Computed effects of paired substitutions in a nanobody against a ModE-family transcriptional regulator

The target was a putative transcriptional regulator of the ModE family from Chromatiales; the sequence used may be one domain of it. ModE proteins are best known as molybdate-responsive regulators of bacterial transcription. The binder was a nanobody of 113 residues, numbered sequentially along the chain shown.

Target sequence: MPKKSRLDRLPGDAYSEQIHARFWLIGTDQKGYLGVGKVRLMELIDELGSISQAAKTLGMSYKRAWSLIEEVNKIGSQPYVTKEVGGAGGGHATLTEAGRKAIGHYRELETEFRQFIAQRTATINL

Starting nanobody sequence: QVQLQESGGGLVQPGGSLRLSCAASGTDSRLRFAGWYRQAPGKERELVASIYGKSYIKYAESVEGRFTISRDNVKNTLYLQMNSLKPEDTAMYYCRDYSGDSWGQGTQVTVSS

A model of the two together, with the target as the first chain:
């Protein structure tokens, strides 16, 4: 399988007419950051109420999903995801209001950034 | 992959009301992190209202108190109720699904006497 990069050309992408970029929101002490992968995990947790089901949807292990949640809970002054330990069958998880707000900030900035990139791409002479 | 279809735009007199709808199809998102944007001729596209997950809603200052965003999770549809419309609300209105990274095609709202 060819190795894919979100910053590189993908098979089928138009060449030389587009700017590709990614960004991350970095915590105040630089110990954690919020990128699109963690945002998507959090969005699925909000929808499904379950870290296990969100992980399955993304094709990642529960252990990996848990590790990412520990990372996102270090970004701000308040946790973004809370979880309740369940008995058999695992626990329940929800986003905090801080978590939903962080996703909102990320998604609004992402949208503005893409509009800026599209505008700049229209003026690029290659 | 999410496909979005807006409807409900039209021509209306100042003070009137319109209700925009955005129907989503696909398996990935149900418009849980979503919003409405608008673009008037010669201006940049701007945020009008957003809904972030279960309960967090944000409005642009210019529409607060007049517009209401809502979501029907059964119909997988995002709504924008627009009341007390003004000429400056004239724009193409677009539905945005953040999680699916998609836009609708837009529906025109024209507020004119």
């Amino acid at each position: 399988m060819p190795k894919k990069s979100r910053l590189d050309r993908l098979p089928g992408d138009a060449y030389s007419e587009q700017i590709h970029a990614r960004f991350w929101l970095i915590g105040t002490d630089q110990k954690g950051y919020l990128g699109v992968g963690k945002v998507r995990l959090m969005e699925l947790i909000d929808e499904l109420g379950s870290i296990s089901q969100a992980a399955k949807t993304l094709g990642m292990s529960y252990k990996r999903a848990w590790s990412l949640i520990e990372e996102v809970n270090k970004i701000g002054s308040q946790p973004y995801v809370t979880k309740e330990v369940g008995g058999a069958g695992g626990g329940h998880a929800t986003l905090t209001e801080a978590g939903r707000k962080a996703i909102g900030h990320y998604r609004e900035l992402e949208t503005e950034f893409r509009q800026f990139i599209a505008q700049r791409t229209a003026t690029i002479n290659l | 992959q999410v496909q979005l279809q807006e409807s409900g735009g039209g021509l209306v007199q100042p003070g009137g009301s319109l209700r925009l709808s955005c129907a989503a199809s696909g398996t990935d998102s149900r418009l849980r992190f979503a919003g409405w944007y608008r673009q008037a001729p010669g201006k940049e596209r701007e945020l009008v209202a957003s809904i972030y997950g279960k309960s967090y809603i944000k409005y642009a200052e210019s529409v607060e108190g007049r517009f209401t965003i809502s979501r029907d999770n059964v119909k997988n549809t995002l709504y924008l109720q627009m009341n007390s419309l003004k000429p400056e609300d004239t724009a193409m209105y677009y539905c945005r699904d953040y999680s699916g990274d998609s836009w609708g095609q837009g529906t025109q709202v024209t507020v004119s006497s």

The modelled site lay mainly on helices of the target and was rich in charge. Target residues E43, D46 and E47 formed an acidic patch facing CDR1 and part of CDR3. Target residues R107 and R114 supplied positive charge near CDR3, while E108 faced CDR2 and T111 met the framework. In the starting complex, binder residue R32 paired with D46, F33 packed against E43, D46 and I103, Y52 and K58 engaged E108, Y98 lay on R107, S99 hydrogen-bonded to E43, and D101 paired with R114.

Everything reported here is computed, not measured: the complexes are predicted structures, and each outcome reflects a model's judgment of the interface, not an assay. Each design carried two substitutions and was compared with the parent sequence, meaning the best design up to that point.

1. The first design combined D to K at position 28 (CDR1) with Y to E at position 98 (CDR3). Binding with this pair was predicted to worsen by a large margin, and the parent sequence was kept. D28 had no steady contact with the target, whereas Y98 packed against target residue R107. The variant yielded no reliable pose. Glutamate offers R107 an opposite charge but not an aromatic ring, and loss of that ring may have contributed.

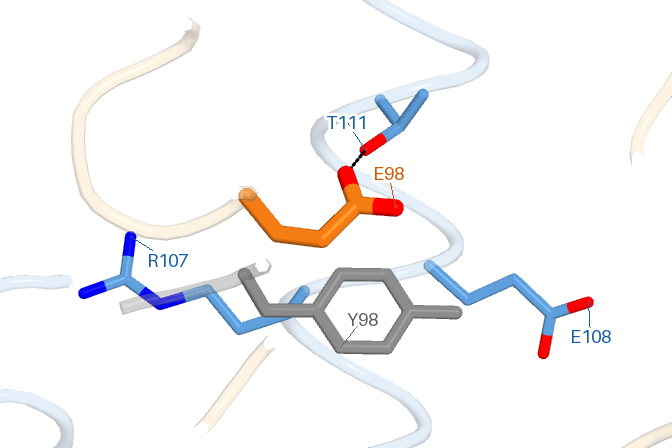
Close-up of Y98E, with the old side chain in gray, the new one in orange, and target residues R107, E108 and T111 in blue. These views use one predicted model apiece and draw its polar contacts as dashes; the text goes by what most predictions agree on, which may be fewer bonds.

2. The second design carried Y to D at position 98 and S to E at position 99, neighbors in CDR3. Per the model, the pair probably lowered affinity for the target, and by a wide margin; neither substitution was retained. In the parent sequence Y98 packed on R107 and S99 hydrogen-bonded to target residue E43. No trustworthy placement was obtained for the variant. A plausible factor is repulsion between a glutamate at 99 and the acidic E43.

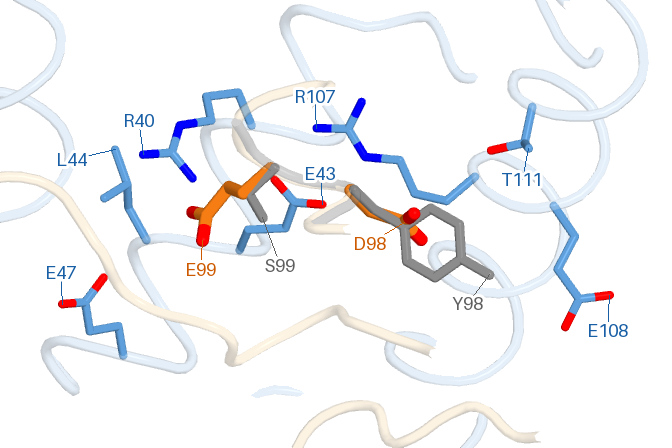
Close-up of Y98D and S99E laid onto the earlier design's pose, with target residues including R107, E43 and E47.

3. In CDR2, S to H at position 50 was joined with K to N at position 54. The two together were predicted to weaken binding to the target severely, so the parent sequence stood. Both original residues were peripheral: S50 only grazed target residue E108, and K54 made slight contact with D46 and R100. The model gave no dependable pose for the variant, and such minor contacts do not account for so large a loss.

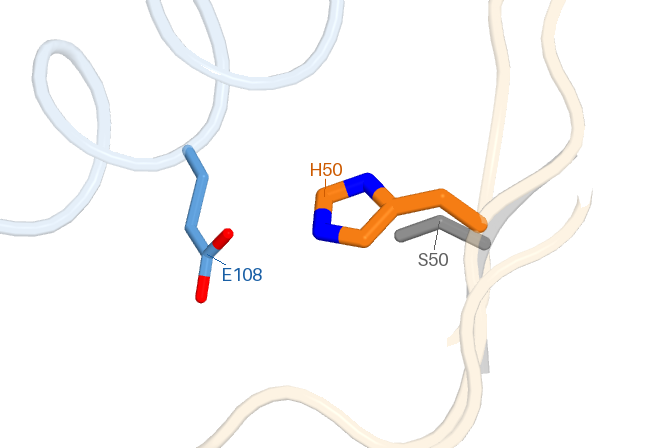
Close-up of S50H beside target residue E108.

4. The fourth design changed D to L at position 28 and R to E at position 30, both in CDR1. The computed effect was strongly unfavorable for binding, and the parent sequence was unchanged. D28 lacked a steady partner, and R30 made only marginal contact with target residue E47. The variant's position on the target could not be resolved. Replacing a positive side chain with a negative one close to E47 would be expected to introduce repulsion, which may be part of the cause.

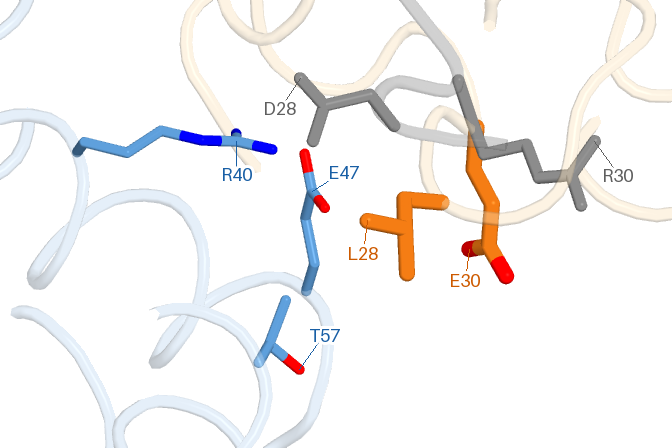
Close-up of D28L and R30E, with target residues R40, E47 and T57.

5. The next design paired D to N at position 28 with F to V at position 33, again in CDR1. According to the prediction, these substitutions rendered the binder much less sticky toward the target, and they were not carried forward. F33 packed on target residues E43, D46 and I103, while D28 had no steady contact. The variant had no well-defined pose. Valine is smaller and not aromatic, so lost packing at 33 is a reasonable inference.

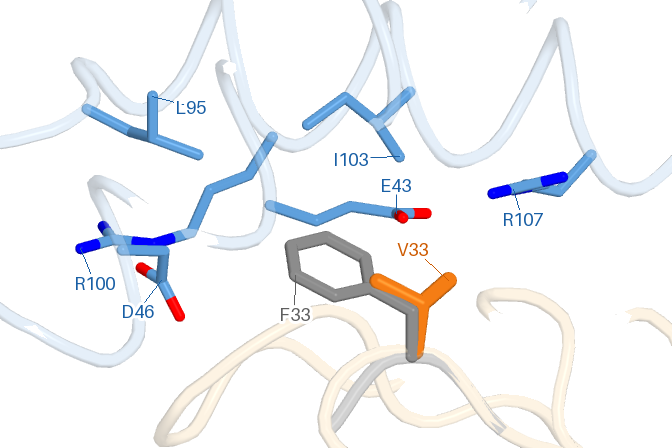
Close-up of F33V laid onto the earlier design's pose, with target residues including E43, D46 and I103.

6. Position 33 was changed again, from F to K, together with G to Y at position 53 in CDR2. Binding with this pair was predicted to worsen greatly, and the parent sequence remained in place. G53 had only light contact with target residues D46 and R100. No credible pose emerged for the variant. Lysine could in principle attract E43 and D46, but it lacks the aromatic surface with which F33 covered I103, a possible reason for the loss.

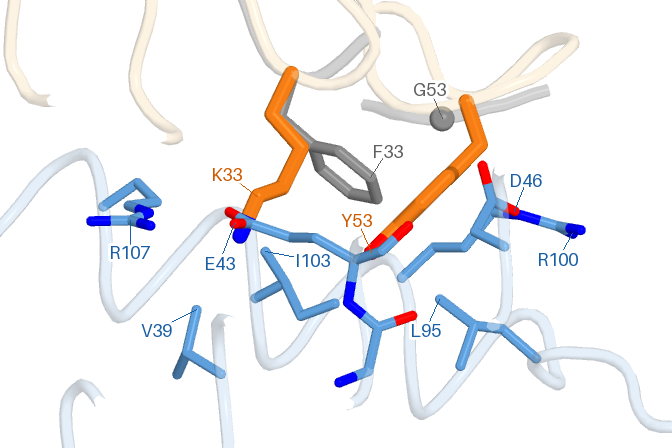
Close-up of F33K and G53Y laid onto the earlier design's pose, with target residues including E43, D46, R100 and I103.

7. In CDR3, Y to N at position 98 was combined with D to S at position 101. Per the model, the two probably lowered affinity for the target, again by a large amount, and both were dropped. Y98 packed on target residue R107, and D101 formed a salt bridge with R114. The variant could not be placed with confidence. Serine carries no charge and cannot maintain that salt bridge, which may have hurt alongside the loss of the tyrosine.

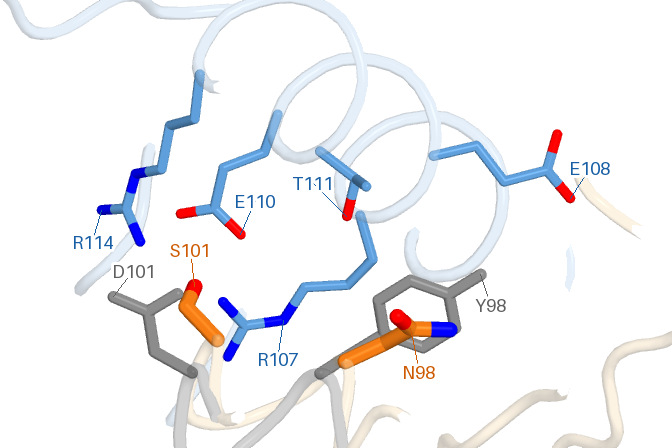
Close-up of Y98N and D101S laid onto the earlier design's pose, with target residues including R107 and R114.

8. The eighth design replaced S with I at position 99 and D with E at position 101, both in CDR3. The pair was predicted to strengthen binding to the target, a clear gain, and this design became the new parent sequence. Position 99 exchanged a hydrogen bond to target residue E43 for packing on E43 and E47. Position 101 exchanged its salt bridge with R114 for salt bridges with R40 and R107. Elsewhere, binder residue R32 gained a salt bridge with E47 but lost packing there and on D46; F33 added packing on L95, Y37 hydrogen-bonded to T111, and Y52 lost its packing on E108. The longer acidic side chain at 101 may have suited the two arginines, although the substitutions were not separated.

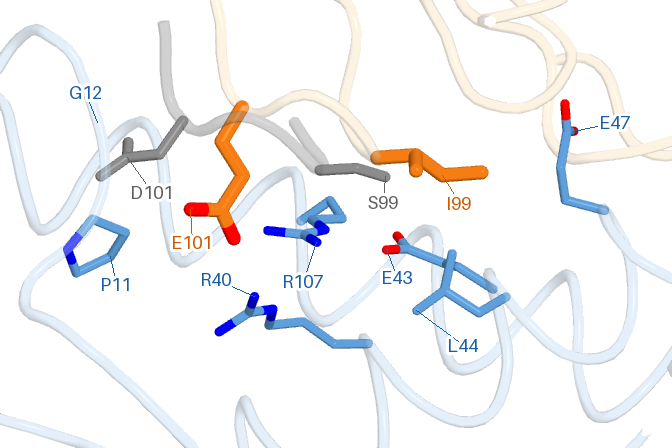
Close-up of S99I and D101E, with target residues including E43, E47, R40 and R107.

9. Two CDR2 positions were altered next: G to K at 53 and Y to E at 56. The predicted effect was highly unfavorable for binding, and the parent sequence from the eighth design was retained. G53 touched D46 and R100 only lightly, whereas Y56 packed on target residues R100 and K101. The variant had no reliable pose. A glutamate at 56 should attract these basic residues, so charge does not explain the result; the loss of aromatic packing might.

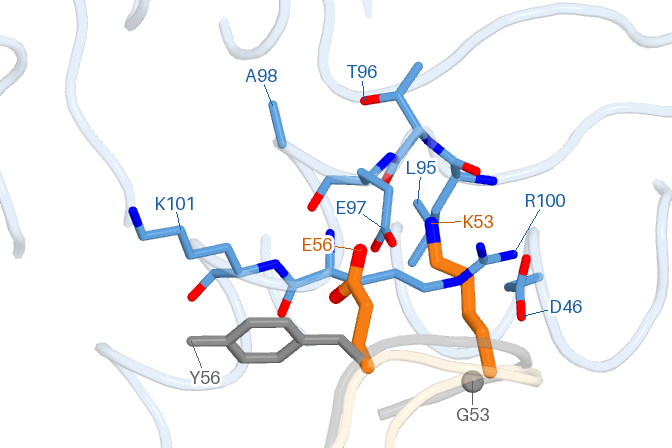
Close-up of G53K and Y56E laid onto the earlier design's pose, with target residues including D46, R100 and K101.

10. This design changed I to S at position 99 and E to S at position 101. In the prediction, the pair rendered the binder far less sticky toward the target, and the parent sequence was kept. I99 had packed on E43 and E47, and E101 had bridged to R40 and R107. No firm pose was found for the variant. Serine is too small to replace the isoleucine's packing and has no charge to offer the arginines, so both losses may have mattered.

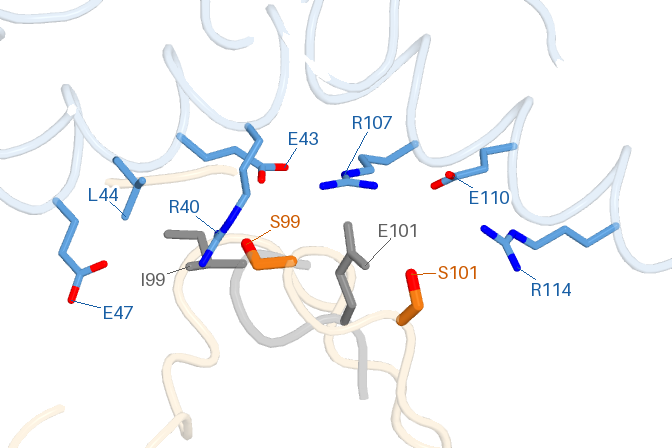
Close-up of I99S and E101S, with target residues including E43, E47, R40 and R107.

11. S to N at position 29 (CDR1) was tested with S to A at position 55 (CDR2). Binding with these substitutions was predicted to worsen sharply, and neither was adopted. S29 had no steady contact with the target, and S55 came only slightly into contact with R100. The model did not settle on a confident pose for the variant. The recorded contacts offer no explanation for a drop of this size.

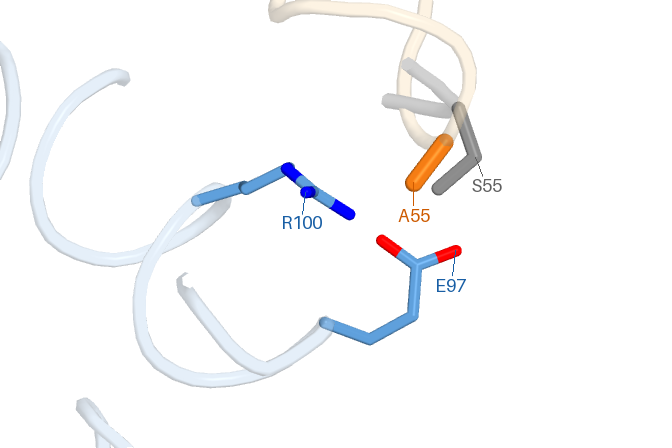
Close-up of S55A laid onto the earlier design's pose, with target residues E97 and R100.

12. The twelfth design made R to K at position 30 and Y to H at position 56. Per the model, this probably lowered affinity for the target to a large degree, leaving the parent sequence as it was. R30 now packed on target residue E47 and formed a salt bridge with it, while Y56 packed on R100 and K101. The variant's pose was unreliable. Lysine preserves the positive charge at 30, so loss of charge there is not an explanation; histidine's smaller ring at 56 may be one.

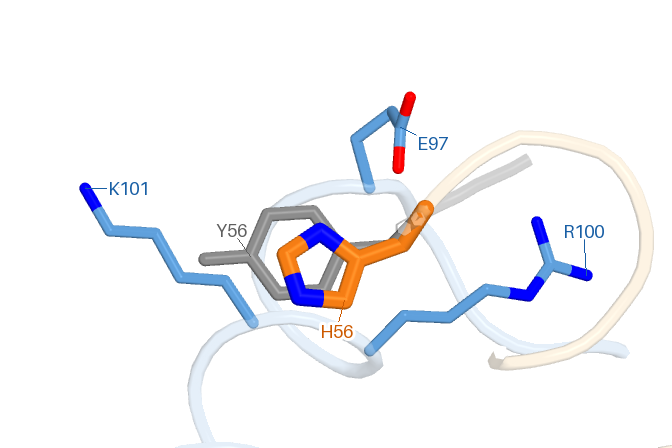
Close-up of Y56H laid onto the earlier design's pose, with target residues E97, R100 and K101.

13. F to N at position 33 was combined with G to A at position 53. Together they were predicted to weaken binding to the target drastically, and the parent sequence was not replaced. F33 packed on target residues E43, D46, L95 and I103; G53 had little contact with D46 and R100. No usable pose was returned for the variant. Asparagine is polar and smaller than phenylalanine, a poor substitute beside L95 and I103, which probably contributed.

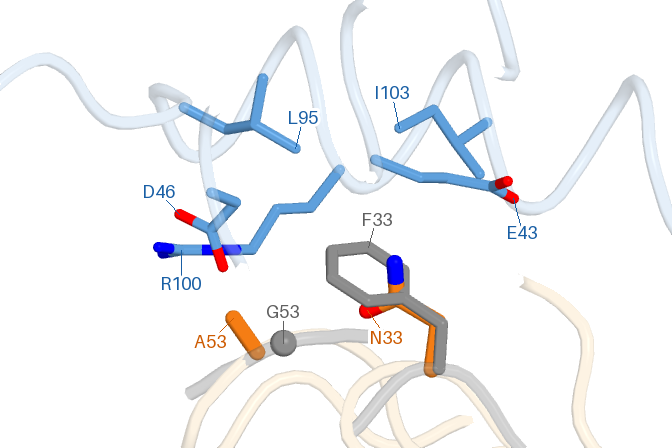
Close-up of F33N and G53A laid onto the earlier design's pose, with target residues E43, D46, L95, R100 and I103.

14. The next design carried R to F at position 32 (CDR1) and Y to R at position 56 (CDR2). The computed effect was very unfavorable for binding, and both substitutions were set aside. R32 formed salt bridges with target residues D46 and E47, though it also sat close to the like-charged R100. Y56 packed on R100 and K101. The variant lacked a dependable pose. An arginine at 56 would place positive charge beside two basic residues, a likely source of repulsion.

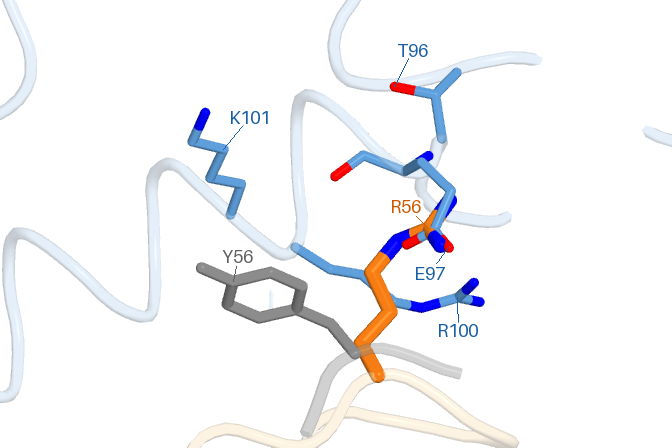
Close-up of Y56R laid onto the earlier design's pose, with target residues T96, E97, R100 and K101.

15. F to W at position 33 was joined with E to D at position 101. In the prediction, the pair rendered the binder less sticky toward the target, a plain loss but not a collapse, and the parent sequence stayed. W33 kept every contact of F33 and added packing on R100. D101, however, met R114 instead of R40 and R107, and the whole pose shifted. R32 gave up its salt bridge with E47 for packing, Y37 lost its hydrogen bond to T111, and the backbone of R45 lost one to Q115. Y52 regained packing on E108, and the backbone of K54 hydrogen-bonded to D46. The shorter acid at 101 may have been the weaker choice, but the shift prevents a firm assignment.

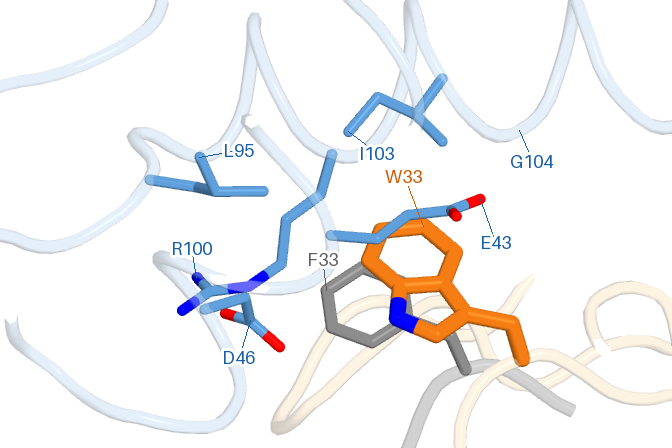
Close-up of F33W, with target residues E43, D46, L95, R100, I103 and G104.

16. In CDR2, Y to R at position 56 was tested with K to Y at position 58. Binding with this pair was predicted to worsen heavily, and the parent sequence was retained. Y56 packed on R100 and K101, and K58 both packed on target residue E108 and formed a salt bridge with it. The variant could not be positioned reliably. Tyrosine at 58 has no positive charge to pair with E108, which may explain part of the loss.

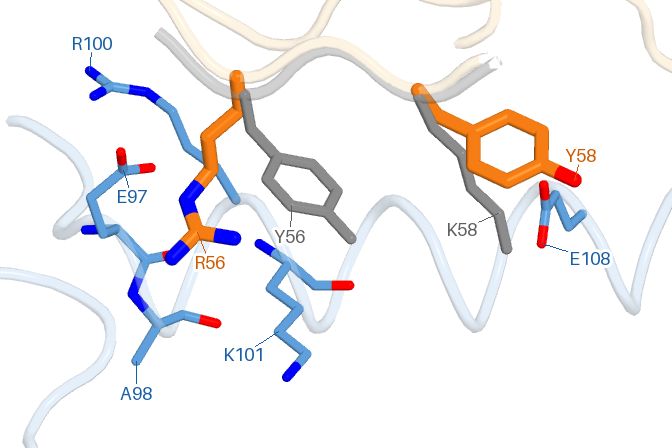
Close-up of Y56R and K58Y laid onto the earlier design's pose, with target residues including R100, K101 and E108.

17. Two CDR1 substitutions followed: D to N at position 28 and R to W at position 32. Per the model, they probably boosted affinity for the target, a clear improvement, and this design became the parent sequence. Position 28 had slight contact with E47 before and after. R32 had paired with D46 and E47 while lying near the like-charged R100. W32 instead packed on D46 and E47, and its side chain hydrogen-bonded to D46, including the backbone. Removing positive charge near R100 while adding a large aromatic surface may account for the gain, though N28 was never tested apart from W32.

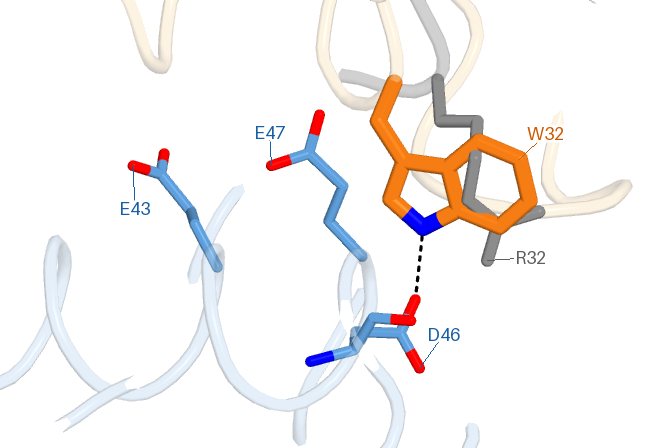
Close-up of R32W, with target residues E43, D46 and E47.

18. F to E at position 33 was combined with Y to F at position 56. The two were predicted to weaken binding to the target profoundly, and the parent sequence was unchanged. F33 packed on E43, D46, L95 and I103, and Y56 on R100 and K101. The variant produced no convincing pose. Glutamate at 33 would put negative charge next to E43 and D46, where repulsion is expected. Phenylalanine at 56 is the milder change, but its own effect cannot be read from this pair.

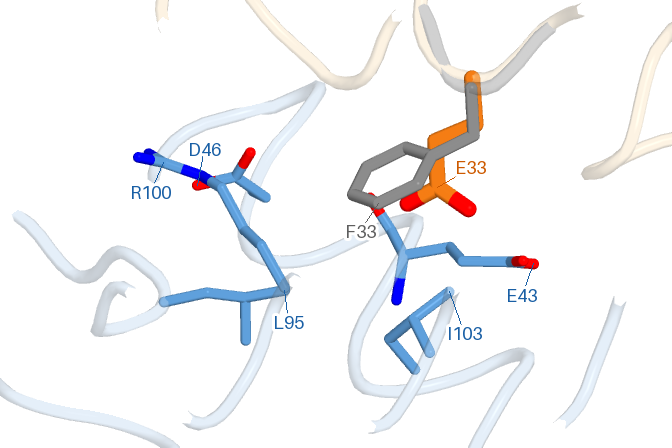
Close-up of F33E laid onto the earlier design's pose, with target residues E43, D46, L95, R100 and I103.

19. The last design changed W to I at position 32 and K to Y at position 58. The predicted effect was strongly unfavorable for binding, and neither substitution was kept. I32 packed on target residues L44 and E47 but lost the hydrogen bonds to D46. Y58 packed on T111 and R114 in place of the salt bridge with E108. The pose shifted, and F33 lost its packing on L95, Y56 on R100 and I99 on E47. Neither new side chain can replace the polar or charged interaction it displaced, a probable factor in the loss.

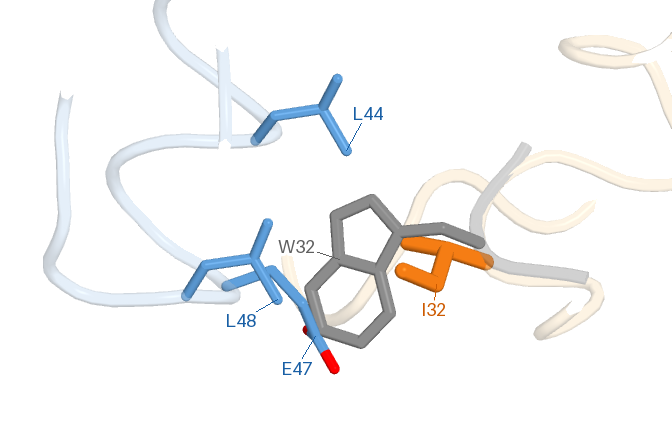
Close-up of W32I, with the old binder laid onto the new pose and target residues L44, E47 and L48.

The best design overall was the seventeenth, predicted to be far better than the starting sequence. It differed from the start by N28, W32, I99 and E101.

Best nanobody sequence: QVQLQESGGGLVQPGGSLRLSCAASGTNSRLWFAGWYRQAPGKERELVASIYGKSYIKYAESVEGRFTISRDNVKNTLYLQMNSLKPEDTAMYYCRDYIGESWGQGTQVTVSS

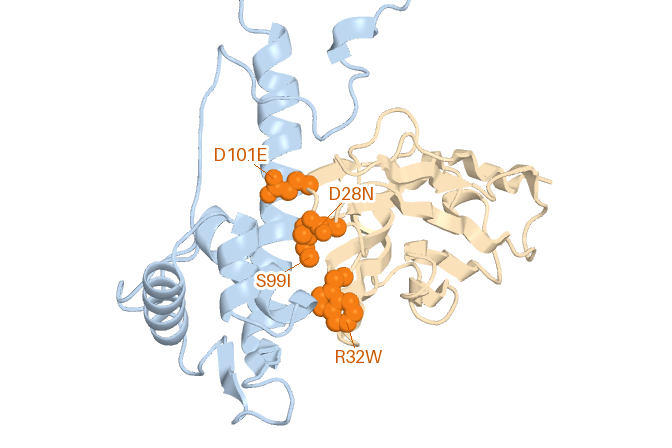
The whole final complex, with the target in pale blue, the binder in pale orange, and the side chains that differ from the start as orange spheres.

What the target favors in a binder

The predictions favor an aromatic CDR1 against the acidic patch. At position 32, tryptophan was preferred: it packed on D46 and E47 and hydrogen-bonded to D46. Phenylalanine and isoleucine fared badly there, though each came with a second substitution. At position 33, phenylalanine was best supported. Valine, lysine, asparagine and glutamate all appeared in designs with large predicted losses, and tryptophan in one with a smaller loss, always with a partner.

In CDR3, the predictions favor tyrosine at 98 over R107, a hydrophobic isoleucine at 99 against E43 and E47, and glutamate at 101 to pair with R40 and R107. The last two arrived together, so their shares are unknown. Serine at both positions was unfavorable, as was the design with aspartate at 101, which also carried W33.

In CDR2, the predictions favor tyrosine at 56, packed on R100 and K101, and a positive lysine at 58 to pair with E108. Every replacement at these positions belonged to a losing pair. Y52 on E108 and the framework residues Y37 and W103 on T111 also supported the modelled interface, but were not varied.

The predictions therefore advise against acidic side chains facing E43, D46 and E47, additional positive charge beside R100 and K101, and small or polar replacements for the packed aromatics. Opposite charge alone was no remedy: acids at 98 and 56 did not rescue designs that had lost a tyrosine. Caution also extends to positions 29, 50, 53, 54 and 55, where changes accompanied large predicted losses that the few contacts there do not explain.